Researcher: The target is the UPF0102 protein SAMN02745118_01398 from Halanaerobiales, possibly just one domain of it: MMLSKQELGRLGEKLASKYLLKKEYQIIEQNYRCRLGEIDIIAYKDNYFIFVEVKAKQNQNFGLPQEEVDFRKQQKIQQVARYYISQNPDLNVDFRFDVIAILYQGDDDYQLSHLRNAFSVV

The starting binder is a nanobody: EVQLVESGGGLVKPGGSLRLSCAASGFKLGPFRTAWFRQAPGKEREFVSAISYPGRTHYADSVKGRFTISRDNAKNSLYLQMNSLRAEDTAVYYCARLENYSGSFSEDVYAYWGQGTLVTVSS

A model of the two together, with the target as the first chain:
Amino acid sequence: MMLSKQELGRLGEKLASKYLLKKEYQIIEQNYRCRLGEIDIIAYKDNYFIFVEVKAKQNQNFGLPQEEVDFRKQQKIQQVARYYISQNPDLNVDFRFDVIAILYQGDDDYQLSHLRNAFSVV
Amino acid sequence: EVQLVESGGGLVKPGGSLRLSCAASGFKLGPFRTAWFRQAPGKEREFVSAISYPGRTHYADSVKGRFTISRDNAKNSLYLQMNSLRAEDTAVYYCARLENYSGSFSEDVYAYWGQGTLVTVSS
């Protein structure tokens, strides 16, 4: 059964959040938005904020979606992350950028990959 | 080991002010949404105020304009400034830290709690 683009995005974020919780991350924000842009998930573990981009696709004959995030999207995410961190300058926390890629194949069938440090902090 | 310790409660006359503090040890407050709850005798614990990492604040309608939540990351502490106190503000006040993101302000979403500090507002 085909999901709408919006439904697939919501499902991808739900699956990514479930995965992160199982891996003992704490979820700080979901669908964070500000004037500069948006971030799908902000998680926390081991004194790191982890800014997570979720990529979901469905009903493909090929494997997982490309884990790469294009340069413009990387810049956007980096701008939002710097703004987020700047809200508490005295809080001594590191941060990184991750990608979670999901291929939804129907019902309870999906594949998930987690690429840590997917692009650099600039 | 993790701990939240409230202080600053006491007896105050109507119209008075108090400042509550909550000191955390063993974990950071700053990355997480933190909140004040209160419980009057014979009543269920109710939401008072919350502050998130970016600094967004939320207040129960009954305290808006009178109470101000704040935090100090260097001291790993949460505060509640209570002004224009009323008899109905009499309660044990608890600080709490969120376990994981939630759109809810219900006590059910908070994993870490202090022991509480008593505020009595009486003429």
């Amino acid at each position: 059964m085909m999901l709408s683009k919006q439904e697939l995005g919501r499902l991808g974020e739900k699956l990514a959040s479930k995965y992160l919780l199982k891996k003992e991350y704490q979820i700080i924000e979901q669908n964070y938005r500000c004037r500069l842009g948006e971030i799908d998930i902000i998680a926390y573990k081991d004194n790191y904020f982890i800014f997570v981009e979720v990529k979901a696709k469905q009903n493909q004959n090929f494997g997982l979606p490309q884990e790469e995030v294009d340069f413009r999207k990387q810049q956007k995410i980096q701008q939002v992350a710097r703004y987020y961190i700047s809200q508490n300058p005295d809080l001594n926390v590191d941060f990184r950028f991750d990608v979670i890629a999901i291929l939804y194949q129907g019902d309870d069938d999906y594949q998930l990959s987690h690429l840590r440090n997917a692009f650099s902090v600039v | 080991e993790v701990q939240l310790v409230e202080s600053g409660g006491g007896l105050v006359k109507p119209g008075g002010s108090l400042r509550l503090s909550c000191a955390a040890s063993g974990f950071k407050l700053g990355p997480f949404r933190t909140a004040w709850f209160r419980q009057a005798p014979g009543k269920e614990r109710e939401f008072v105020s919350a502050i998130s990492y970016p600094g967004r604040t939320h207040y129960a309608d009954s305290v808006k304009g009178r109470f101000t939540i704040s935090r100090d990351n260097a001291k790993n502490s949460l505060y509640l400034q209570m002004n224009s106190l009323r008899a109905e503000d009499t309660a044990v006040y608890y600080c709490a830290r969120l376990e994981n993101y939630s759109g809810s302000f219900s006590e059910d979403v908070y994993a870490y709690w202090g022991q509480g500090t008593l505020v009595t507002v009486s003429s």

How does it sit on the target?

Modeller: Every structure and binding outcome here is computed rather than measured. Numbering is sequential along each chain, not by an antibody scheme.

In CDR1, Pro31 and Phe32 cover a largely hydrophobic target patch that includes Ile28, Tyr44, Phe49 and Leu91. CDR2 places Tyr53 against the target helix carrying Tyr84. In CDR3, Asn100 and Tyr101 lie along the target strand around Ile27.

Researcher: With that as the template, what do Tyr53Phe and Asn100Gln do?

Modeller: Tyr53 nestles among target Phe49, Tyr84, Ile85, Asn88 and Leu91, hydrogen bonding to the Tyr84 and Ile85 backbones and, through its own backbone, to Asn88. Asn100 touches target Leu21 and bonds to the Ile27 backbone.

Predicted affinity decreases. Phe53 keeps the packing without the hydrogen bonds, while Gln100 retains its contacts and adds target Gln26. Binder Lys28 and Glu99 also lose hydrogen bonding. The hydroxyl may help seat a ring at position 53, though that edit is not isolated.

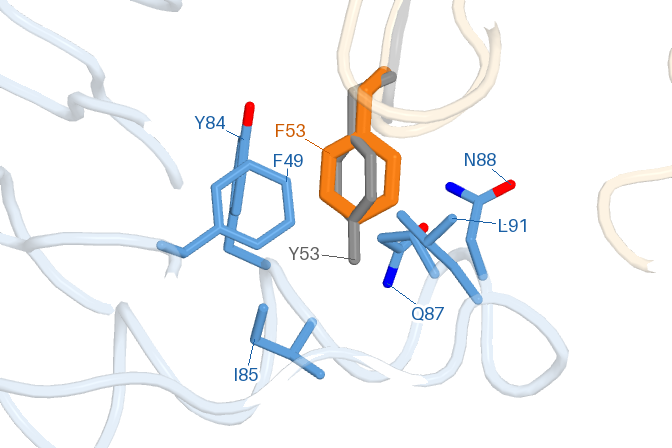
Tyr53Phe, with the old side chain gray, the new one orange and target residues, including Phe49, Tyr84 and Ile85, blue. The close-ups each come from a single predicted structure, whose polar contacts are dashed; the description keeps to bonds found in a majority of the models.

Researcher: And Asn100Gln with Glu99Asp, where Glu99 bonds through its backbone to target Gln26?

Modeller: Predicted affinity is about unchanged. Asp99 still bonds to target Gln26, and Gln100 sits as before. Both edits seem tolerated, which points to Tyr53Phe as the likelier cause of the previous loss.

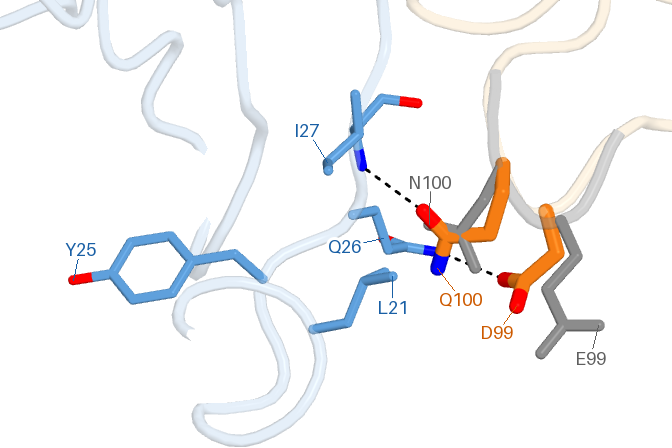
Glu99Asp and Asn100Gln beside target Leu21, Tyr25, Gln26 and Ile27.

Researcher: What about Gly30Ser with Tyr101Val?

Modeller: Gly30 only grazes target Leu91. Tyr101 pairs backbone to backbone with target Ile27 and lies along Ile27 through Gln30. This design is expected to be a far weaker binder, and it has no reliable placement on the target. Valine may cover the strand poorly, or position 30 may need glycine, but no contacts are available to decide.

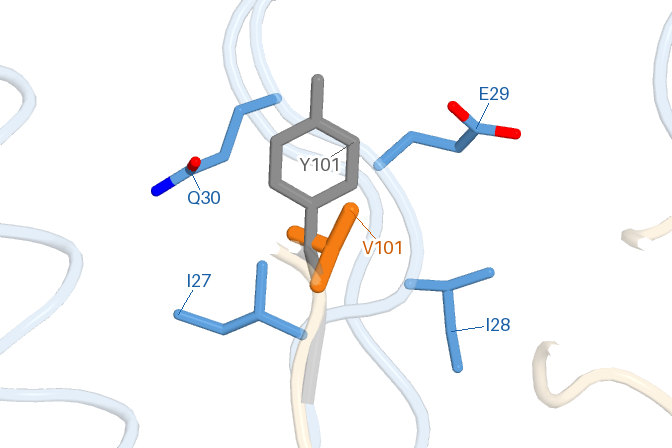
Tyr101Val with target Ile27 through Gln30.

Researcher: How do Pro54Arg and Glu99Gln fare?

Modeller: Pro54 rests on target Tyr84, and Glu99 has that backbone bond to Gln26. Predicted affinity increases, and this design becomes the template. Arg54 lies against target Gln87, and Gln99 keeps the backbone bond. New hydrogen bonds join binder Gly30 to target Asn88 and binder Arg97 to target Gln26, although binder Asn100 leaves target Leu21. The loops may settle better overall, with neither edit clearly responsible.

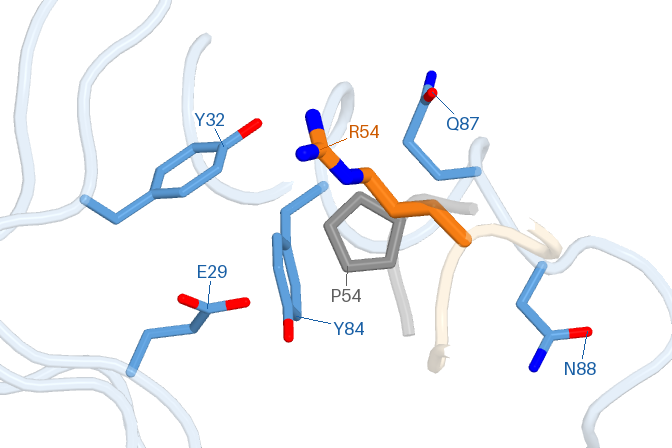
Pro54Arg near target Glu29, Tyr32, Tyr84 and Gln87.

Researcher: What happens with Pro31Val and Tyr53Met?

Modeller: Pro31 touches target Tyr44, Phe49 and Leu91, while Tyr53 still bonds to the helix backbone. The result is expected to be a stronger binder, so both edits enter the template. Val31 keeps proline's contacts and adds target Ile28. Met53 gives up the helix bonds and target Leu91, but retains Phe49, Tyr84 and Asn88. Binder Arg54 now also reaches target Tyr32 and Tyr84. Better nonpolar fit from the pair plausibly outweighs the lost bonds.

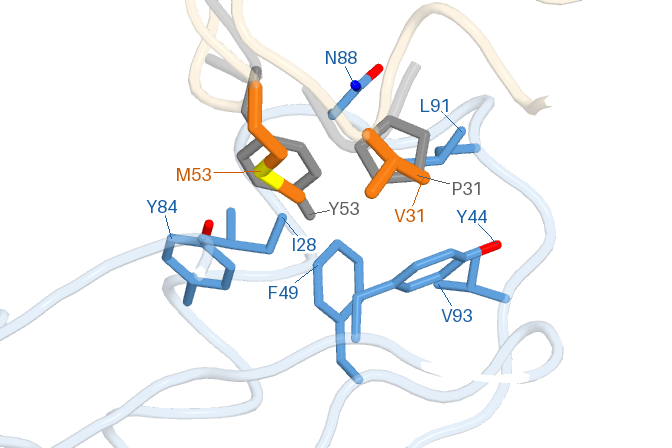
Pro31Val and Tyr53Met among target Ile28, Tyr44, Phe49, Tyr84 and Leu91.

Researcher: And Gly30Ile with Tyr101Phe?

Modeller: Gly30 now bonds through its backbone to target Asn88, and Tyr101 still follows the Ile27 strand. Predicted affinity decreases sharply, and the binding geometry becomes uncertain. Phenylalanine removes only a hydroxyl, so I suspect isoleucine, which could crowd the interface or distort the loop.

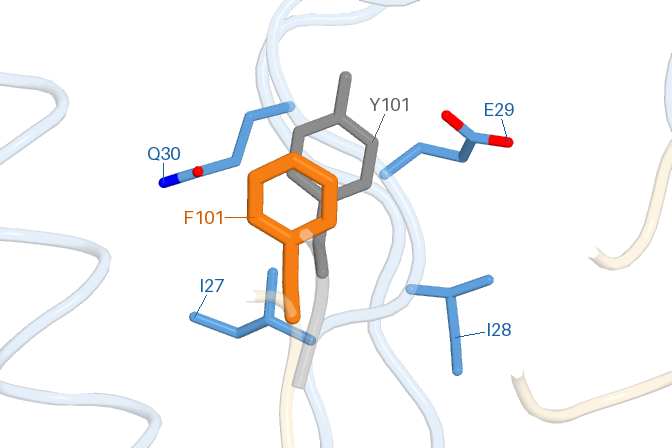
Tyr101Phe alongside target Ile27 through Gln30.

Researcher: What about Gly103Asp and Asp108Glu in CDR3?

Modeller: Neither original residue touches the target consistently. Predicted affinity increases, making this the template. The new residues make no lasting contact either, so the contacts do not explain the gain.

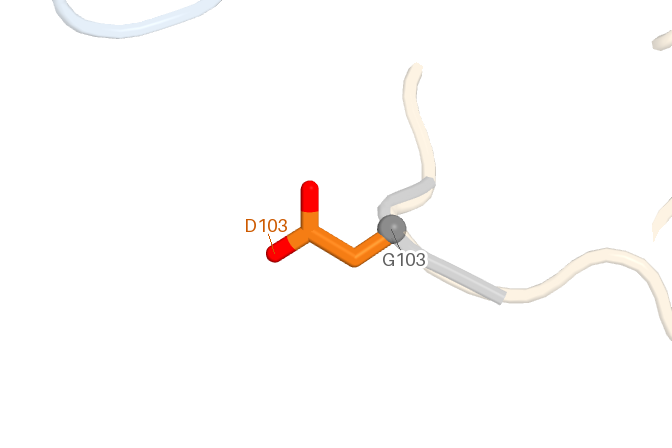
Gly103Asp, with no target residue near enough to draw.

Researcher: What follows from Phe32Val with Arg54Met?

Modeller: Phe32 covers target Gln26, Ile28 and Tyr44. In this template, Arg54 forms a salt bridge with target Glu29 and leans on Tyr32, Tyr84 and Gln87. A much weaker binder is expected. Val32 only brushes target Gln26 and Ile28. Met54 keeps the packing and adds target Tyr83, but cannot form the salt bridge. Losing the ring and losing the charge may both contribute.

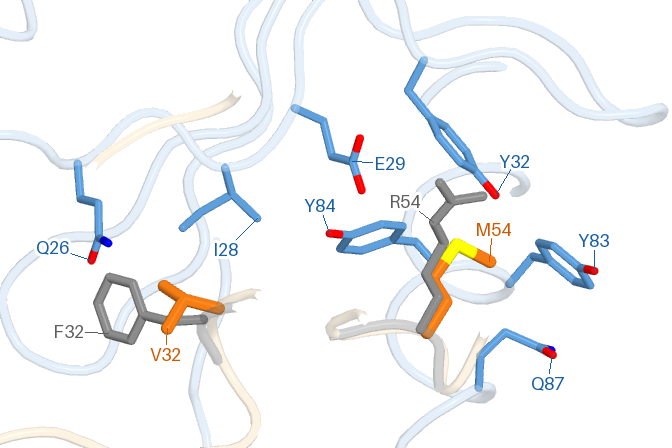
Phe32Val and Arg54Met with target Gln26, Ile28, Glu29, Tyr32 and Tyr84.

Researcher: And Lys28Tyr with Arg54Val?

Modeller: Lys28, in CDR1, hydrogen bonds to target Asn47 and the Asn92 backbone, while Arg54 holds the bridge to target Glu29. Here predicted affinity decreases. Tyr28 merely skims target Tyr44, Asn47 and Asn92. Val54 keeps target Tyr84 and Gln87 but misses Glu29 and Tyr32. Both positions probably benefit from long side chains with polar tips.

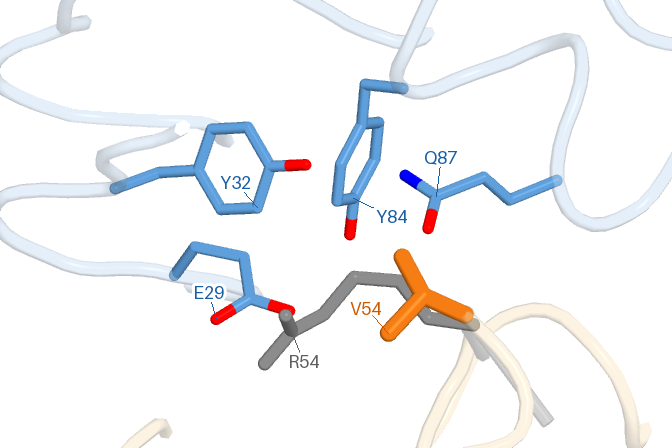
Arg54Val near target Glu29, Tyr32, Tyr84 and Gln87.

Researcher: Suppose Lys28Gln comes with Met53Tyr, which restores the starting tyrosine.

Modeller: Lys28 bonds to those target asparagines, and Met53 sits against target Phe49, Tyr84 and Asn88. This is expected to be a weaker binder. Gln28 preserves lysine's bonds, Tyr53 bonds to the target Ile85 backbone, and both touch target Leu91. However, binder Val31 loses that leucine, and binder Arg97 loses target Gln26. The edits may unsettle other contacts, or lysine's charge may matter.

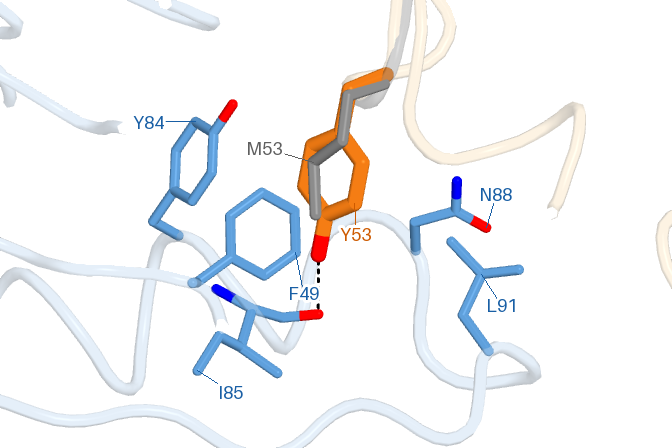
Met53Tyr among target Phe49, Tyr84, Ile85, Asn88 and Leu91.

Researcher: How about Lys28Pro and Asn100Tyr?

Modeller: Lys28 links to target Asn47 and Asn92, and Asn100 to target Leu21 and the Ile27 backbone. There is a large decrease in predicted affinity. Pro28 rests on target Tyr44 without lysine's bonds, and Tyr100 finds no stable partner. Losing polar anchors in both CDR1 and CDR3 is the likely cost.

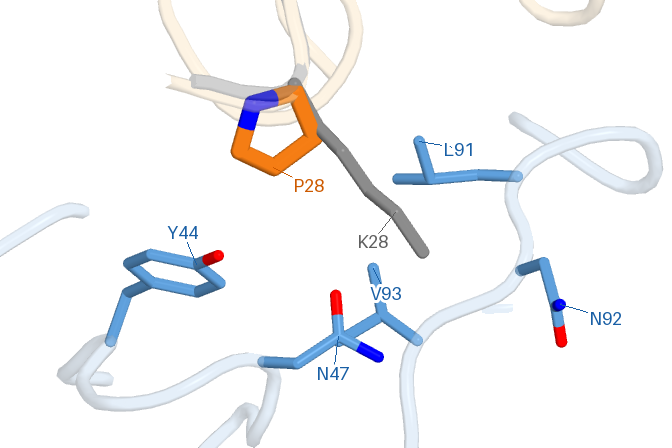
Lys28Pro beside target Tyr44, Asn47 and Asn92.

Researcher: What do Gly30Glu and Arg54Lys give?

Modeller: Gly30 supplies the backbone bond to target Asn88, and Arg54 the bridge to target Glu29. Predicted affinity decreases steeply, with no trustworthy arrangement of the complex. Since lysine conserves the charge, the added bulk and charge at position 30 seem the likelier problem.

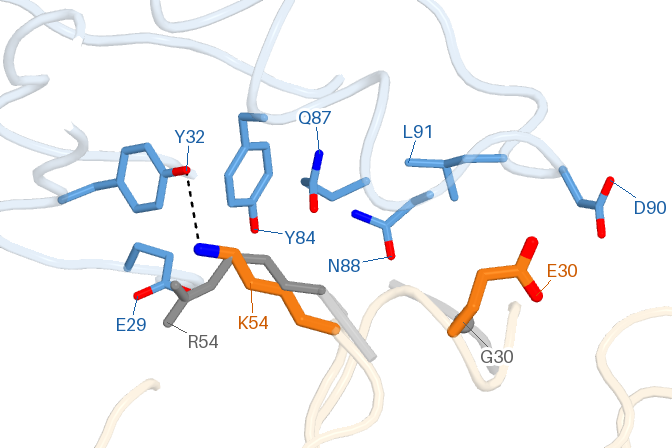
Gly30Glu and Arg54Lys with target Glu29, Tyr32, Asn88, Asp90 and Leu91.

Researcher: And Arg54Lys with Met53Thr?

Modeller: Met53 and Arg54 both lie against target Tyr84, and Met53 also meets Phe49 and Asn88. The design is expected to be a weaker binder. Thr53 keeps methionine's partners and adds target Ile28. Lys54 keeps the salt bridge but loses target Tyr84. Elsewhere, binder Arg97 loses its bond, while binder Arg71, Asn73 and Gln99 gain contacts. The picture is mixed, but the smaller side chains may cover the helix less well.

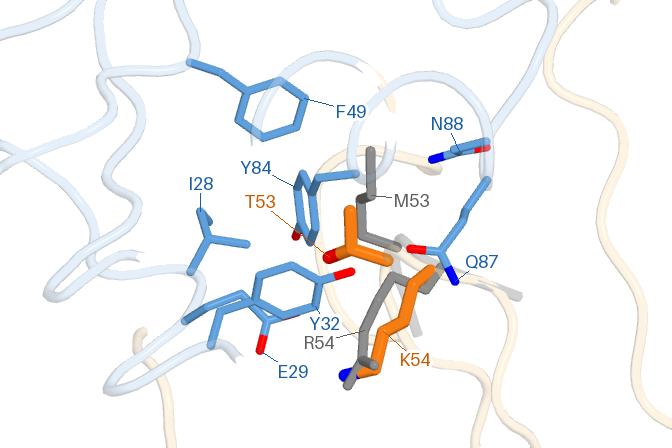
Met53Thr and Arg54Lys near target Ile28, Glu29, Phe49 and Tyr84.

Researcher: What about Arg56Asn with Tyr101Phe?

Modeller: Arg56, in CDR2, bridges to target Glu29 in the starting design but has no regular partner in the template. Tyr101 lines the Ile27 strand. Predicted affinity stays about level, and the template is kept. Asn56 remains unengaged, and Phe101 reproduces tyrosine's contacts. The hydroxyl therefore looks dispensable, which further implicates Gly30Ile in the earlier pairing.

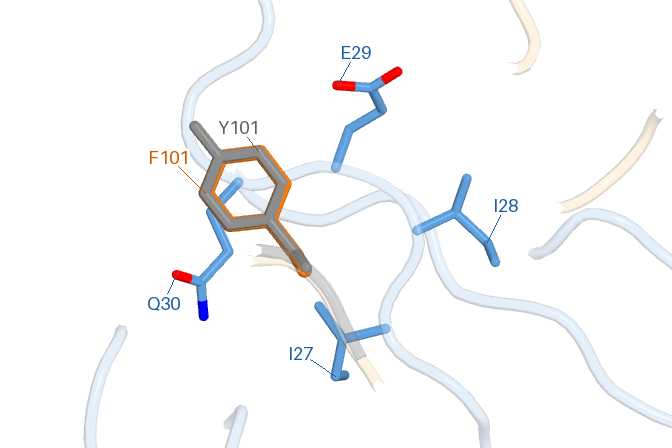
Tyr101Phe against target Ile27, Ile28, Glu29 and Gln30.

Researcher: How does Gly30Glu fare with Phe32Ile?

Modeller: Gly30 bonds to target Asn88, and Phe32 spans target Gln26, Ile28 and Tyr44. Predicted affinity decreases greatly, and the binder cannot be placed with confidence. Neither edit is isolated, but every design replacing Gly30 behaves this way, suggesting that the loop needs glycine's small size or flexibility.

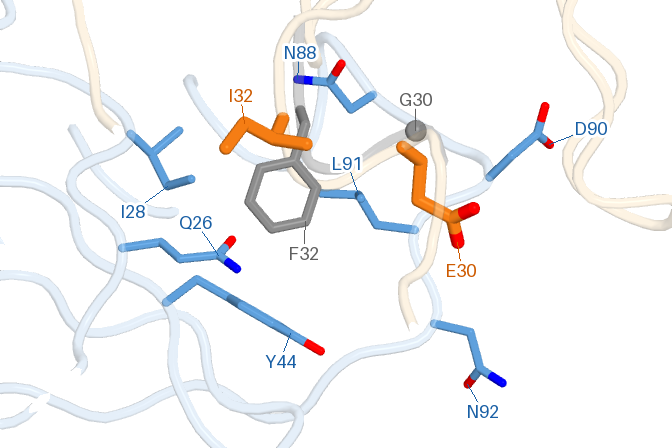
Gly30Glu and Phe32Ile with target Gln26, Ile28, Tyr44 and Asn88.

Researcher: And Lys28Tyr with Phe32Tyr?

Modeller: Lys28 reaches target Asn47 and Asn92, and Phe32 sits over target Ile28 and its neighbours. This is expected to be a far weaker binder, with no dependable binding geometry. Lys28Tyr appears earlier with a milder loss, so the new hydroxyl at position 32 may fit this patch poorly, though the partner edits differ.

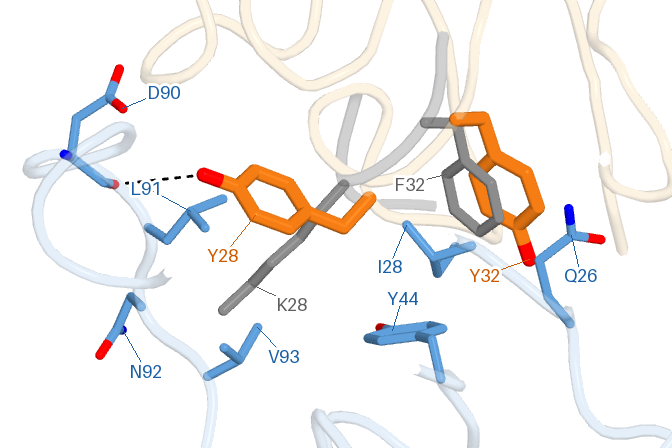
Lys28Tyr and Phe32Tyr near target Gln26, Ile28, Tyr44 and Asn92.

Researcher: Which design is best overall?

Modeller: The template carrying Pro31Val, Tyr53Met, Pro54Arg, Glu99Gln, Gly103Asp and Asp108Glu, which is expected to be a far stronger binder than the start: EVQLVESGGGLVKPGGSLRLSCAASGFKLGVFRTAWFRQAPGKEREFVSAISMRGRTHYADSVKGRFTISRDNAKNSLYLQMNSLRAEDTAVYYCARLQNYSDSFSEEVYAYWGQGTLVTVSS

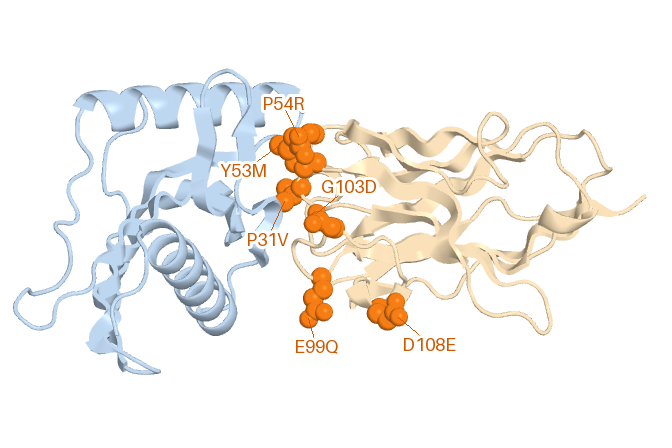
The whole final complex, with the target pale blue, the binder pale orange and side chains that differ from the start as orange spheres.

Researcher: What does this target want from a binder?

Modeller: The edits come in pairs, so preferences at single positions are inferences. In CDR1, the predictions favor Lys28 bonding to target Asn47 and Asn92, Gly30 beside target Asn88, and nonpolar Val31 and Phe32 over the patch around target Ile28 and Tyr44. In CDR2, they favor flexible, hydrophobic Met53 against target Phe49 and Tyr84, and Arg54, which combines helix packing with a salt bridge to target Glu29.

In CDR3, they favor an amide at position 100 and an aromatic ring at 101 along the target's Ile27 strand, with binder Arg97 bonding to target Gln26. Binder Asp103 and Glu108 help as a pair for no visible reason, and positions 56 and 99 look tolerant.

The predictions argue against any side chain at binder position 30, shrinking or hydroxylating Phe32, replacing Lys28 or Arg54, and putting a bulky ring at position 100.